The surface this binder covers is built from beta strands, the loop that joins them and a neighbouring helix. It belongs to a bacterial alpha-D-phosphohexomutase C-terminal domain-containing protein, and the binder is a nanobody of 126 residues.

The target sequence is: MLLRRIEEEYGPKGNVTKIDGLSVSFDDWRFNLRKSNTEPVIRLNVESRHNDALMRQKTEELLAKIVR

The nanobody starts as: QVQLQESGGGLVQAGGSLRLSCAASGGTFSLLAMAWFRQAPGKAREFAAGIGPFGGGTDYEDSVKGRFTISRDNAKNTMYLQMNSLKPEDTAVYYCAADKEITVYPPKKVSYYDYWGKGTQVTVSS

Residues are numbered sequentially along each chain, without an antibody numbering scheme. All structures and binding effects here are model predictions, and experiments might show something different.

At the outset, the nanobody's CDR3 loop makes backbone hydrogen bonds with the target strand carrying Ile42, Arg43 and Leu44, and reaches Glu39 in the target's loop. CDR1 and CDR2 lie against the helix, around Thr59 and Leu63. Every replacement is made in the nanobody, on the running best, which begins as this starting design.

The first variant has asparagine in place of Leu31 and aspartate in place of Tyr112. The CDR1 leucine rests on the target's Met55 and Thr59, while the CDR3 tyrosine hydrogen-bonds to Glu39 and lies against Val41 and Arg43. Predicted binding is reduced. No reliable pose emerges, and either replacement could be responsible.

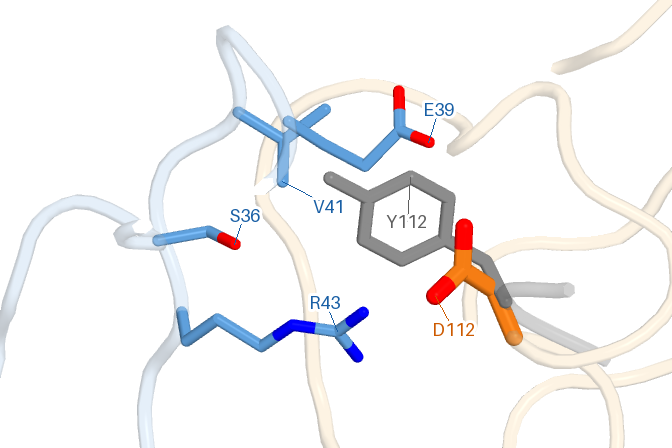
Aspartate in place of Tyr112 near Ser36, Glu39, Val41 and Arg43, with the old side chain gray, the new one orange and target residues blue. Dashes in these pictures mark polar contacts in a single prediction; the text follows the consensus of the predictions, so the two can differ.

Now take aspartate in place of Tyr112 alone, changing the same contacts with the target's Glu39, Val41 and Arg43. Again predicted affinity decreases and the pose is uncertain, so this replacement suffices for a loss. Aspartate lacks the ring's broad surface and probably brings negative charge too near Glu39.

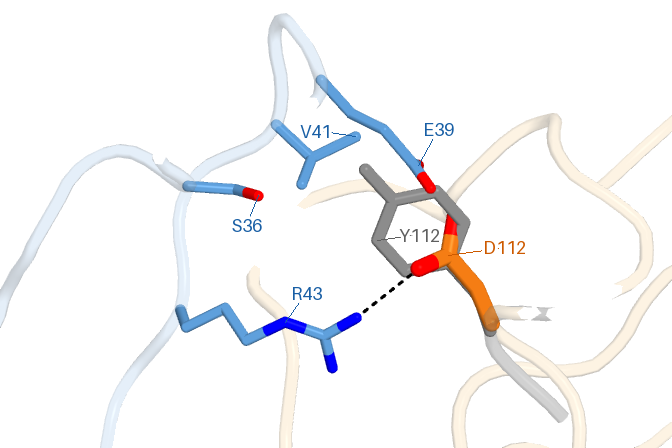
Aspartate in place of Tyr112, shown with the target's Ser36, Glu39, Val41 and Arg43.

Next come valine in place of Ile102, proline in place of Tyr105 and arginine in place of Lys109. The isoleucine bonds to the backbone of the target's Leu44 and contacts Leu44, Thr59 and Leu63; the tyrosine only grazes Ile42 and Val67; the lysine forms a salt bridge with Glu39. The modelled interaction gets stronger, and all three are carried forward. Val102 keeps those contacts except Thr59, Pro105 settles on Val41, and Arg109 and its neighbour Lys108 make backbone hydrogen bonds to Glu39. The loop may sit better overall, though no single replacement can be credited.

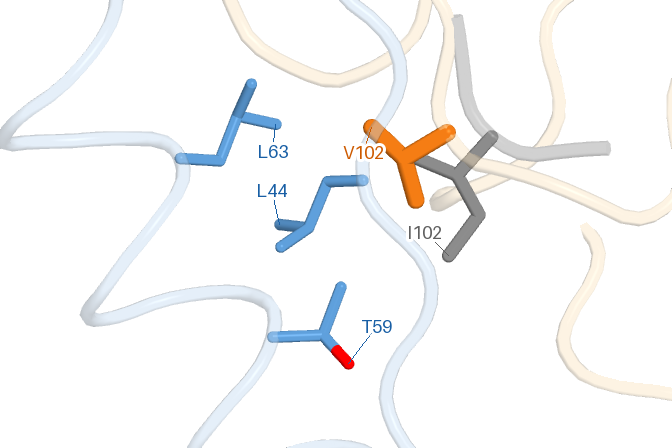
Valine in place of Ile102, with the target's Leu44, Thr59 and Leu63.

On that design we try tryptophan in place of Phe54, aspartate in place of Glu101 and aspartate in place of Pro105. Phe54 touches the target's Leu63, Glu101 forms salt bridges with Arg34 and Arg43, and Pro105 sits on Val41. Predicted affinity decreases sharply, with no dependable pose. The shorter acid at 101 may struggle to reach the arginines, but the other replacements could matter as much.

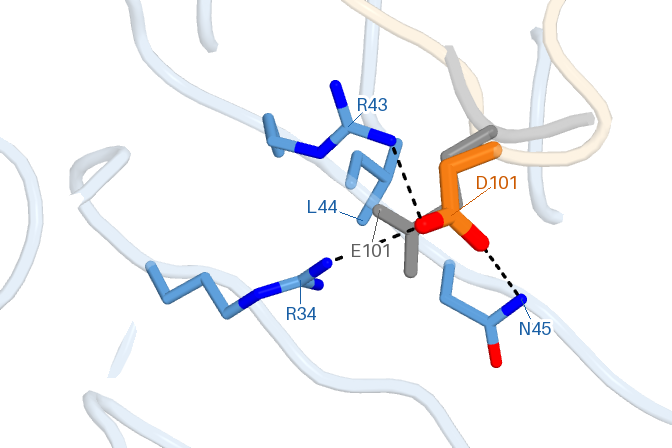
Aspartate in place of Glu101, beside the target's Arg34, Arg43, Leu44 and Asn45.

What about glycine in place of Pro107, which just brushes the target's Glu39 and Val41? Predicted binding is greatly reduced, and the nanobody cannot be placed with confidence. Such light contacts hardly explain that. Proline restricts the backbone where glycine frees it, so Pro107 probably holds CDR3 in shape.

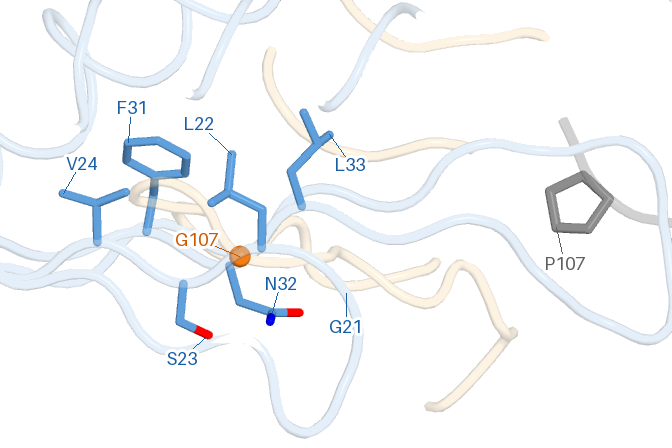
Glycine in place of Pro107, laid onto the earlier design's pose, with target residues including Gly21, Leu22, Val24 and Phe31.

Consider phenylalanine in place of Arg109 with lysine in place of Tyr112. The arginine lies against the target's Glu39; the tyrosine now hydrogen-bonds to Ser36 and Thr38 and covers Glu39, Val41 and Arg43. The modelled interaction gets weaker, leaving no trustworthy pose. Losing the tyrosine is a plausible cause, though removing a positive charge beside Glu39 may contribute.

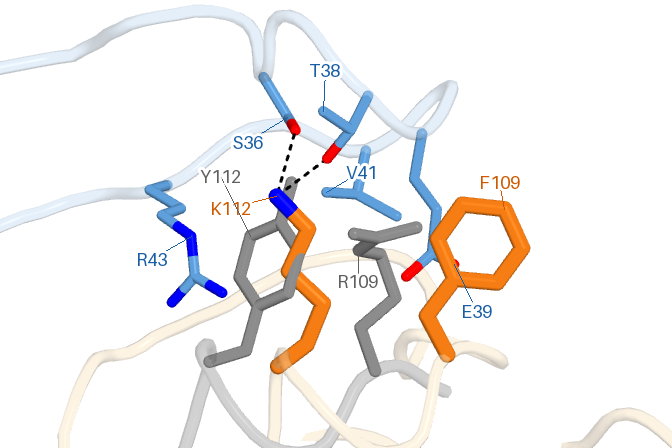
Phenylalanine in place of Arg109 and lysine in place of Tyr112, near Ser36, Thr38, Glu39, Val41 and Arg43 of the target.

In CDR2, we put isoleucine in place of Phe54, whose ring leans on the target's Leu63. Predicted affinity increases, making this the running best. Ile54 has no lasting contact with the target, so contacts do not explain the gain; perhaps a smaller side chain lets the neighbouring loops settle more easily.

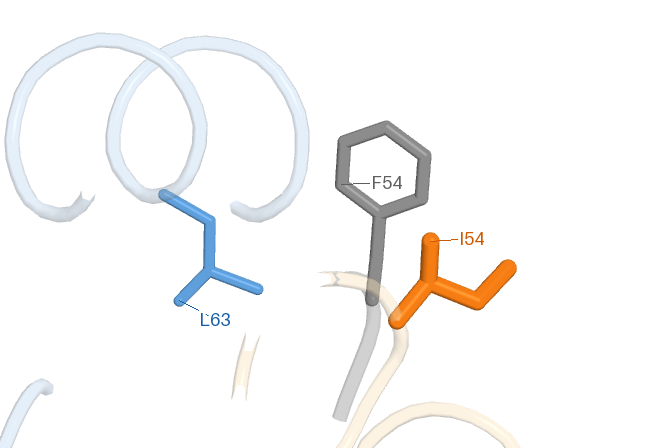
Isoleucine in place of Phe54, with the target's Leu63.

Back in CDR3, phenylalanine goes in place of Val104, which bonds to the backbone of the target's Ile42 and touches Val67. Here predicted binding is reduced. The backbone bond survives, and the ring reaches Ile42, Leu63 and Ile66. Extra hydrophobic contact need not help, and this bulk may strain the fit between strand and helix.

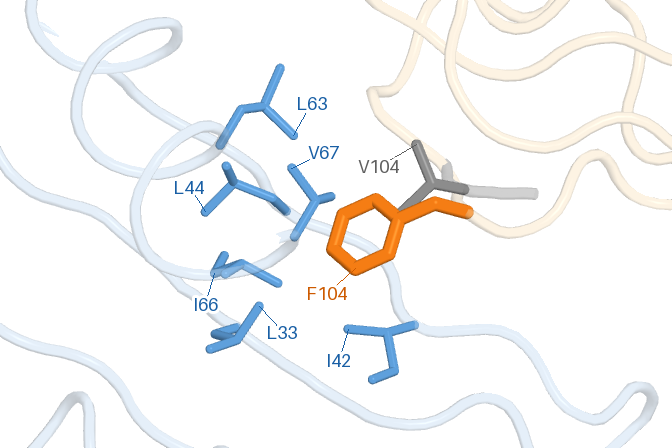
Phenylalanine in place of Val104, among the target's Leu33, Ile42, Leu44, Leu63, Ile66 and Val67.

Another variant has methionine in place of Val102, which pairs with the backbone of the target's Leu44 and nestles against Leu44 and Leu63. The modelled interaction gets much weaker, and no convincing pose is found. Valine is compact and favours strand geometry, whereas a long, flexible methionine may fit this spot poorly.

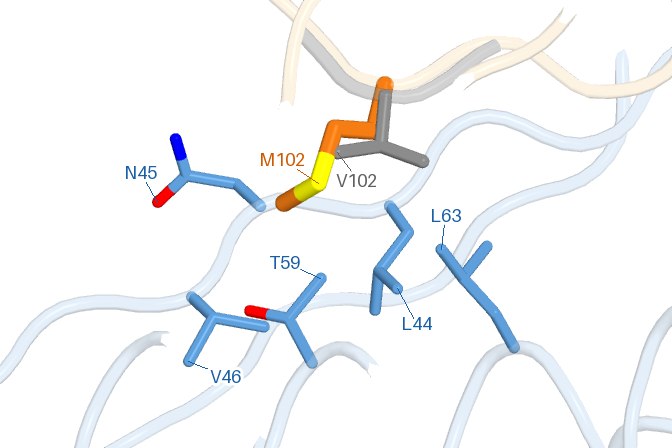
Methionine in place of Val102, with the target's Leu44, Asn45, Val46, Thr59 and Leu63.

On either side of that position, we try valine in place of Glu101 and alanine in place of Thr103. The glutamate pairs with the target's Arg34 and Arg43, and the threonine hydrogen-bonds to Arg43 and touches Val41. Predicted affinity decreases steeply, and the pose becomes unreliable. Neither new side chain can bond to arginine, a likely reason, although their shares cannot be separated.

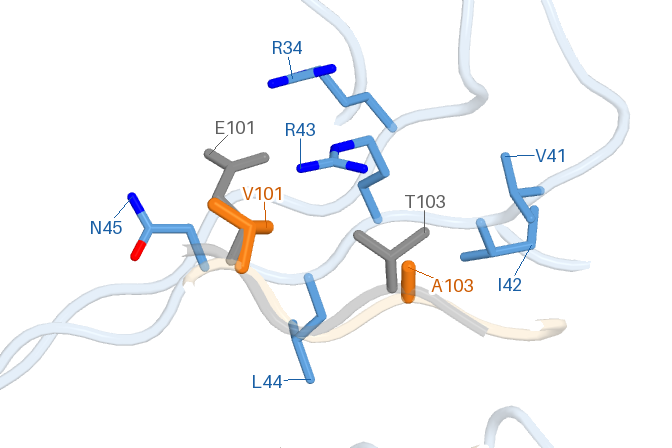
Valine in place of Glu101 and alanine in place of Thr103, along the target's Arg34 and Val41 to Asn45.

Tyrosine in place of Glu101 changes only the partner of the target's Arg34 and Arg43. Predicted binding is reduced. The ring lies against Arg43 and Asn45, but the salt bridges are gone, suggesting that packing cannot substitute for a well-placed negative charge.

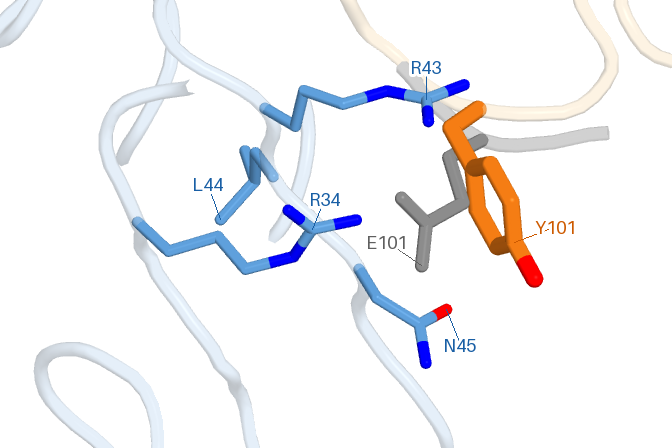
Tyrosine in place of Glu101, with the target's Arg34, Arg43, Leu44 and Asn45.

A nearby acid also forms a salt bridge with the target's Arg43, and we now put valine in place of this residue, Asp99. Predicted binding is improved, and the valine stays. It makes no persistent target contact; Tyr112 gains a hydrogen bond to the Glu39 backbone, while Thr103 loses its bond to Arg43. With Glu101 already serving that arginine, Asp99 may be dispensable, though the reason for a gain is unclear.

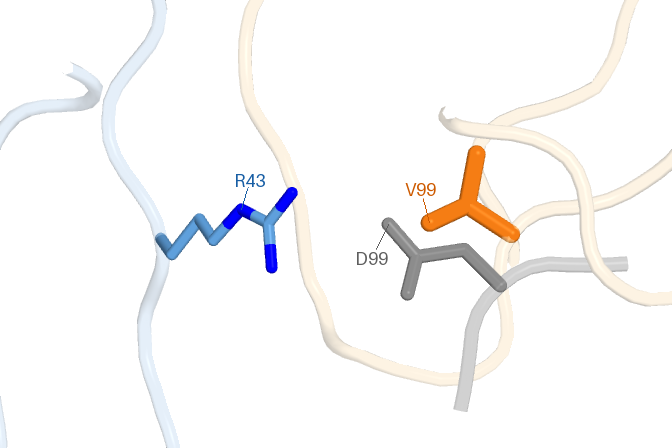
Valine in place of Asp99, with the target's Arg43.

Then comes arginine in place of Pro105, the residue resting on the target's Val41. The modelled interaction gets far weaker. Arginine finds no stable partner, and although Val102 and Val104 gain contacts, Thr103 leaves Val41 and Tyr112 leaves Ser36. CDR3 seems to shift away from the target's loop without the proline.

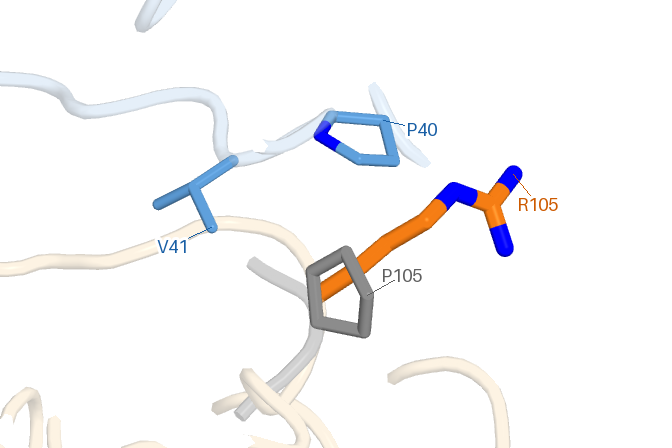
Arginine in place of Pro105, near the target's Pro40 and Val41.

We next combine serine in place of Leu31, alanine in place of Val104 and phenylalanine in place of Tyr112. Leu31 touches the target's Thr59, Val104 touches Val67, and Tyr112 hydrogen-bonds to Ser36, Thr38 and the Glu39 backbone. Predicted affinity decreases substantially. Ser31 merely skims Leu63, Ala104 keeps only the backbone bond to Ile42, and Phe112 keeps its packing but loses its hydrogen bonds. Any of these losses could contribute.

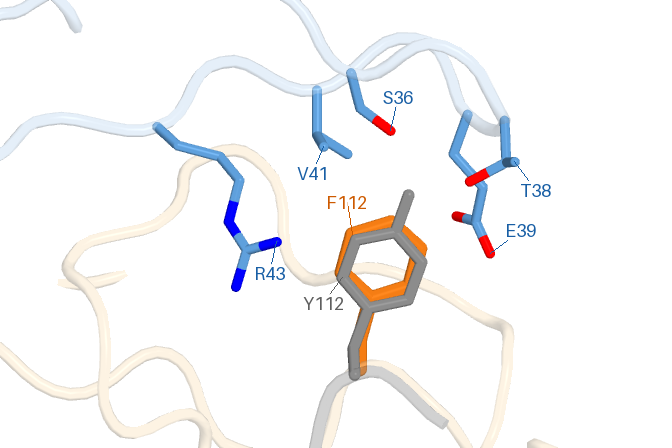
Phenylalanine in place of Tyr112, with the target's Ser36, Thr38, Glu39, Val41 and Arg43.

Returning to CDR2, we have methionine in place of Pro53, which sits against the target's Leu63. Predicted binding is strongly reduced, without a credible pose. The proline probably supplies both a compact contact and a loop shape that methionine cannot maintain.

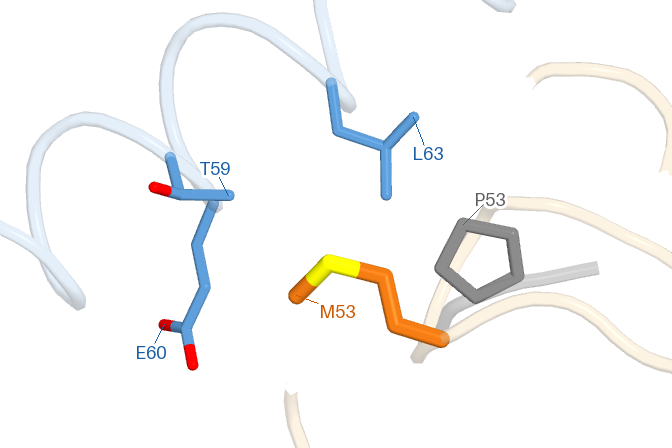
Methionine in place of Pro53, beside the target's Thr59, Glu60 and Leu63.

Now we put serine in place of Val102, the side chain against the target's Leu44 and Leu63. The modelled interaction gets weaker. Serine retains the backbone bond and the Leu63 contact but no longer packs against Leu44, and Tyr112 slips off Arg43. A small polar group probably suits these leucines poorly.

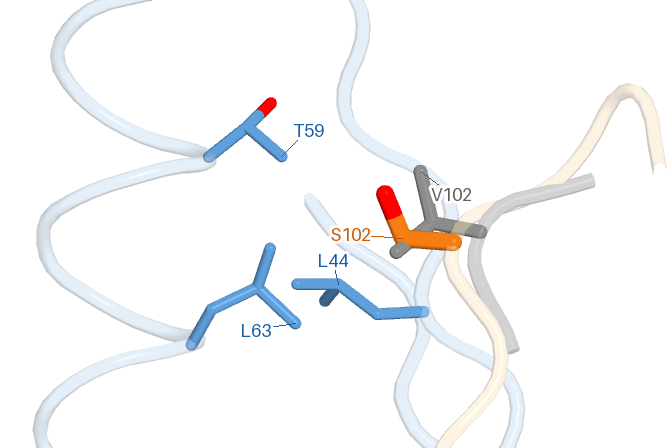
Serine in place of Val102, with the target's Leu44, Thr59 and Leu63.

Asparagine in place of Leu31 returns, this time alone, at a point where the leucine touches the target's Thr59. Predicted affinity increases, and we keep it. Asn31 lies against Leu63, Val102 gives up that contact, and Thr103 regains its hydrogen bond to Arg43, suggesting a small repositioning. Its earlier pairing with Asp112 may have hidden a benefit, although the surrounding design has also changed.

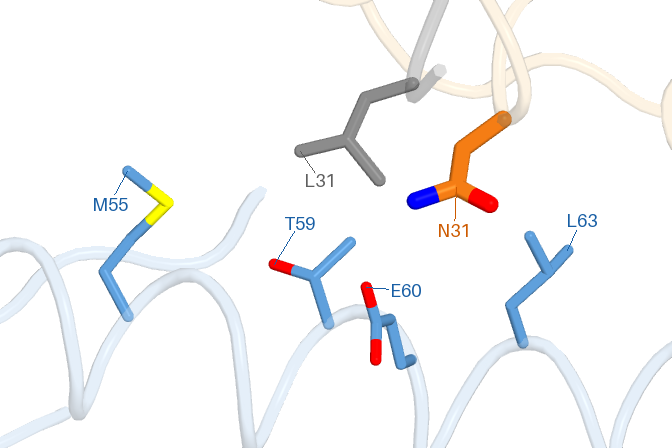
Asparagine in place of Leu31, with the target's Met55, Thr59, Glu60 and Leu63.

Take serine in place of Gly56 together with threonine in place of Val102. The CDR2 glycine hardly reaches the target's Val67, while the valine bonds to and packs against Leu44. Predicted binding is reduced by a wide margin. Ser56 remains peripheral and Thr102 holds Leu44 and adds Leu63, but Glu101 leaves Leu44 and Thr103 loses its bond to Arg43. A hydroxyl among leucines may be costly, as may losing glycine's backbone freedom.

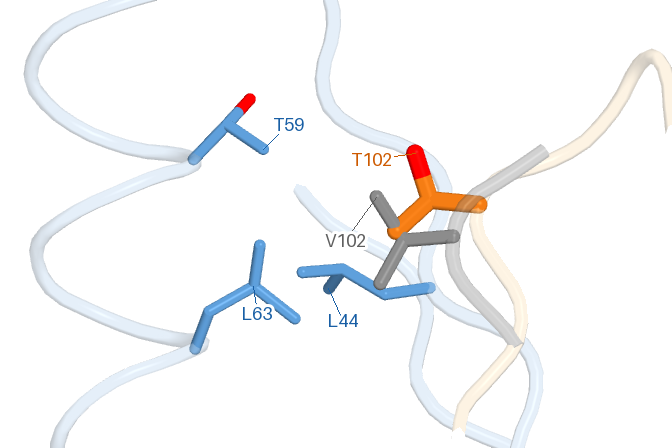
Threonine in place of Val102, with the target's Leu44, Thr59 and Leu63.

Here are arginine in place of Lys100, which has no regular target contact, and threonine in place of Lys108, whose backbone bonds to the target's Glu39. The modelled interaction gets stronger, and both are kept. Thr108 adds a side-chain hydrogen bond to Glu39, Thr103 packs against Arg43, and Arg100 remains without a steady partner. The added bond is a plausible reason, but neither replacement is tested alone.

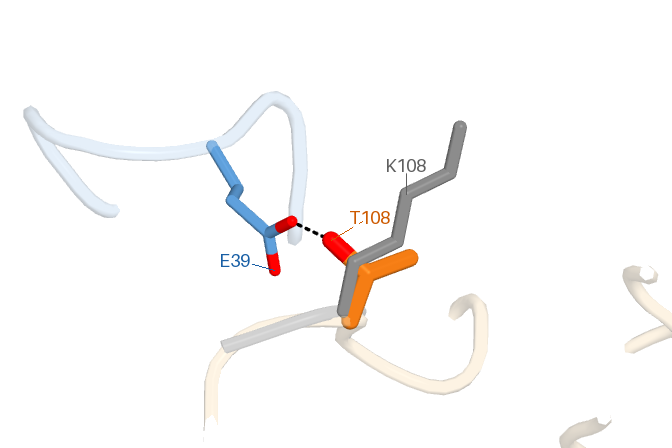
Threonine in place of Lys108, with the target's Glu39.

That variant is the best overall, with a confidently modelled interface and predicted binding greatly improved over the start. It carries Asn31, Ile54, Val99, Arg100, Val102, Pro105, Thr108 and Arg109.

Its sequence is: QVQLQESGGGLVQAGGSLRLSCAASGGTFSNLAMAWFRQAPGKAREFAAGIGPIGGGTDYEDSVKGRFTISRDNAKNTMYLQMNSLKPEDTAVYYCAAVREVTVPPPTRVSYYDYWGKGTQVTVSS

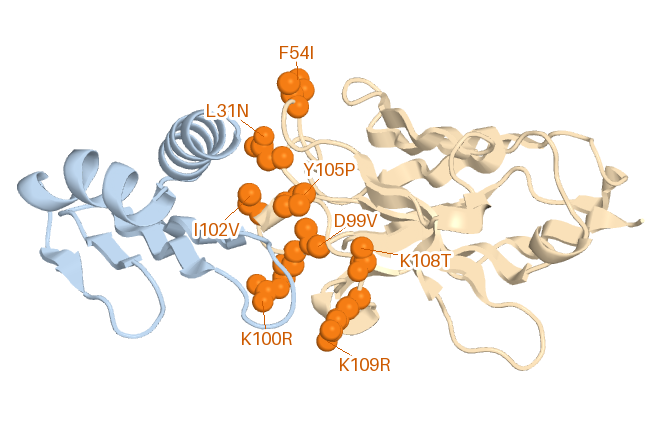
The whole final complex, with the target pale blue, the nanobody pale orange and side chains that differ from the start as orange spheres.

So what does this target want? The predictions favor a CDR3 that pairs with the backbone of the target's Ile42 and Leu44, using compact hydrophobic valines at nanobody positions 102 and 104. They favor glutamate at 101 facing Arg34 and Arg43, with threonine at 103 alongside. At the target's loop, they favor tyrosine at 112, with its ring over Val41 and its hydroxyl toward Ser36 and Thr38, and hydrogen bonding from position 108 to Glu39. Against the helix, the preferred arrangement has the nanobody's Asn31 and Pro53 on Leu63.

The predictions argue against replacing the prolines at 53, 105 and 107, putting a long or polar side chain at 102, adding a ring at 104, removing the charge at 101 or introducing one at 112. Nor is every contact worth preserving, since the aromatic ring at 54 and the salt bridge from 99 are both given up while predicted affinity increases.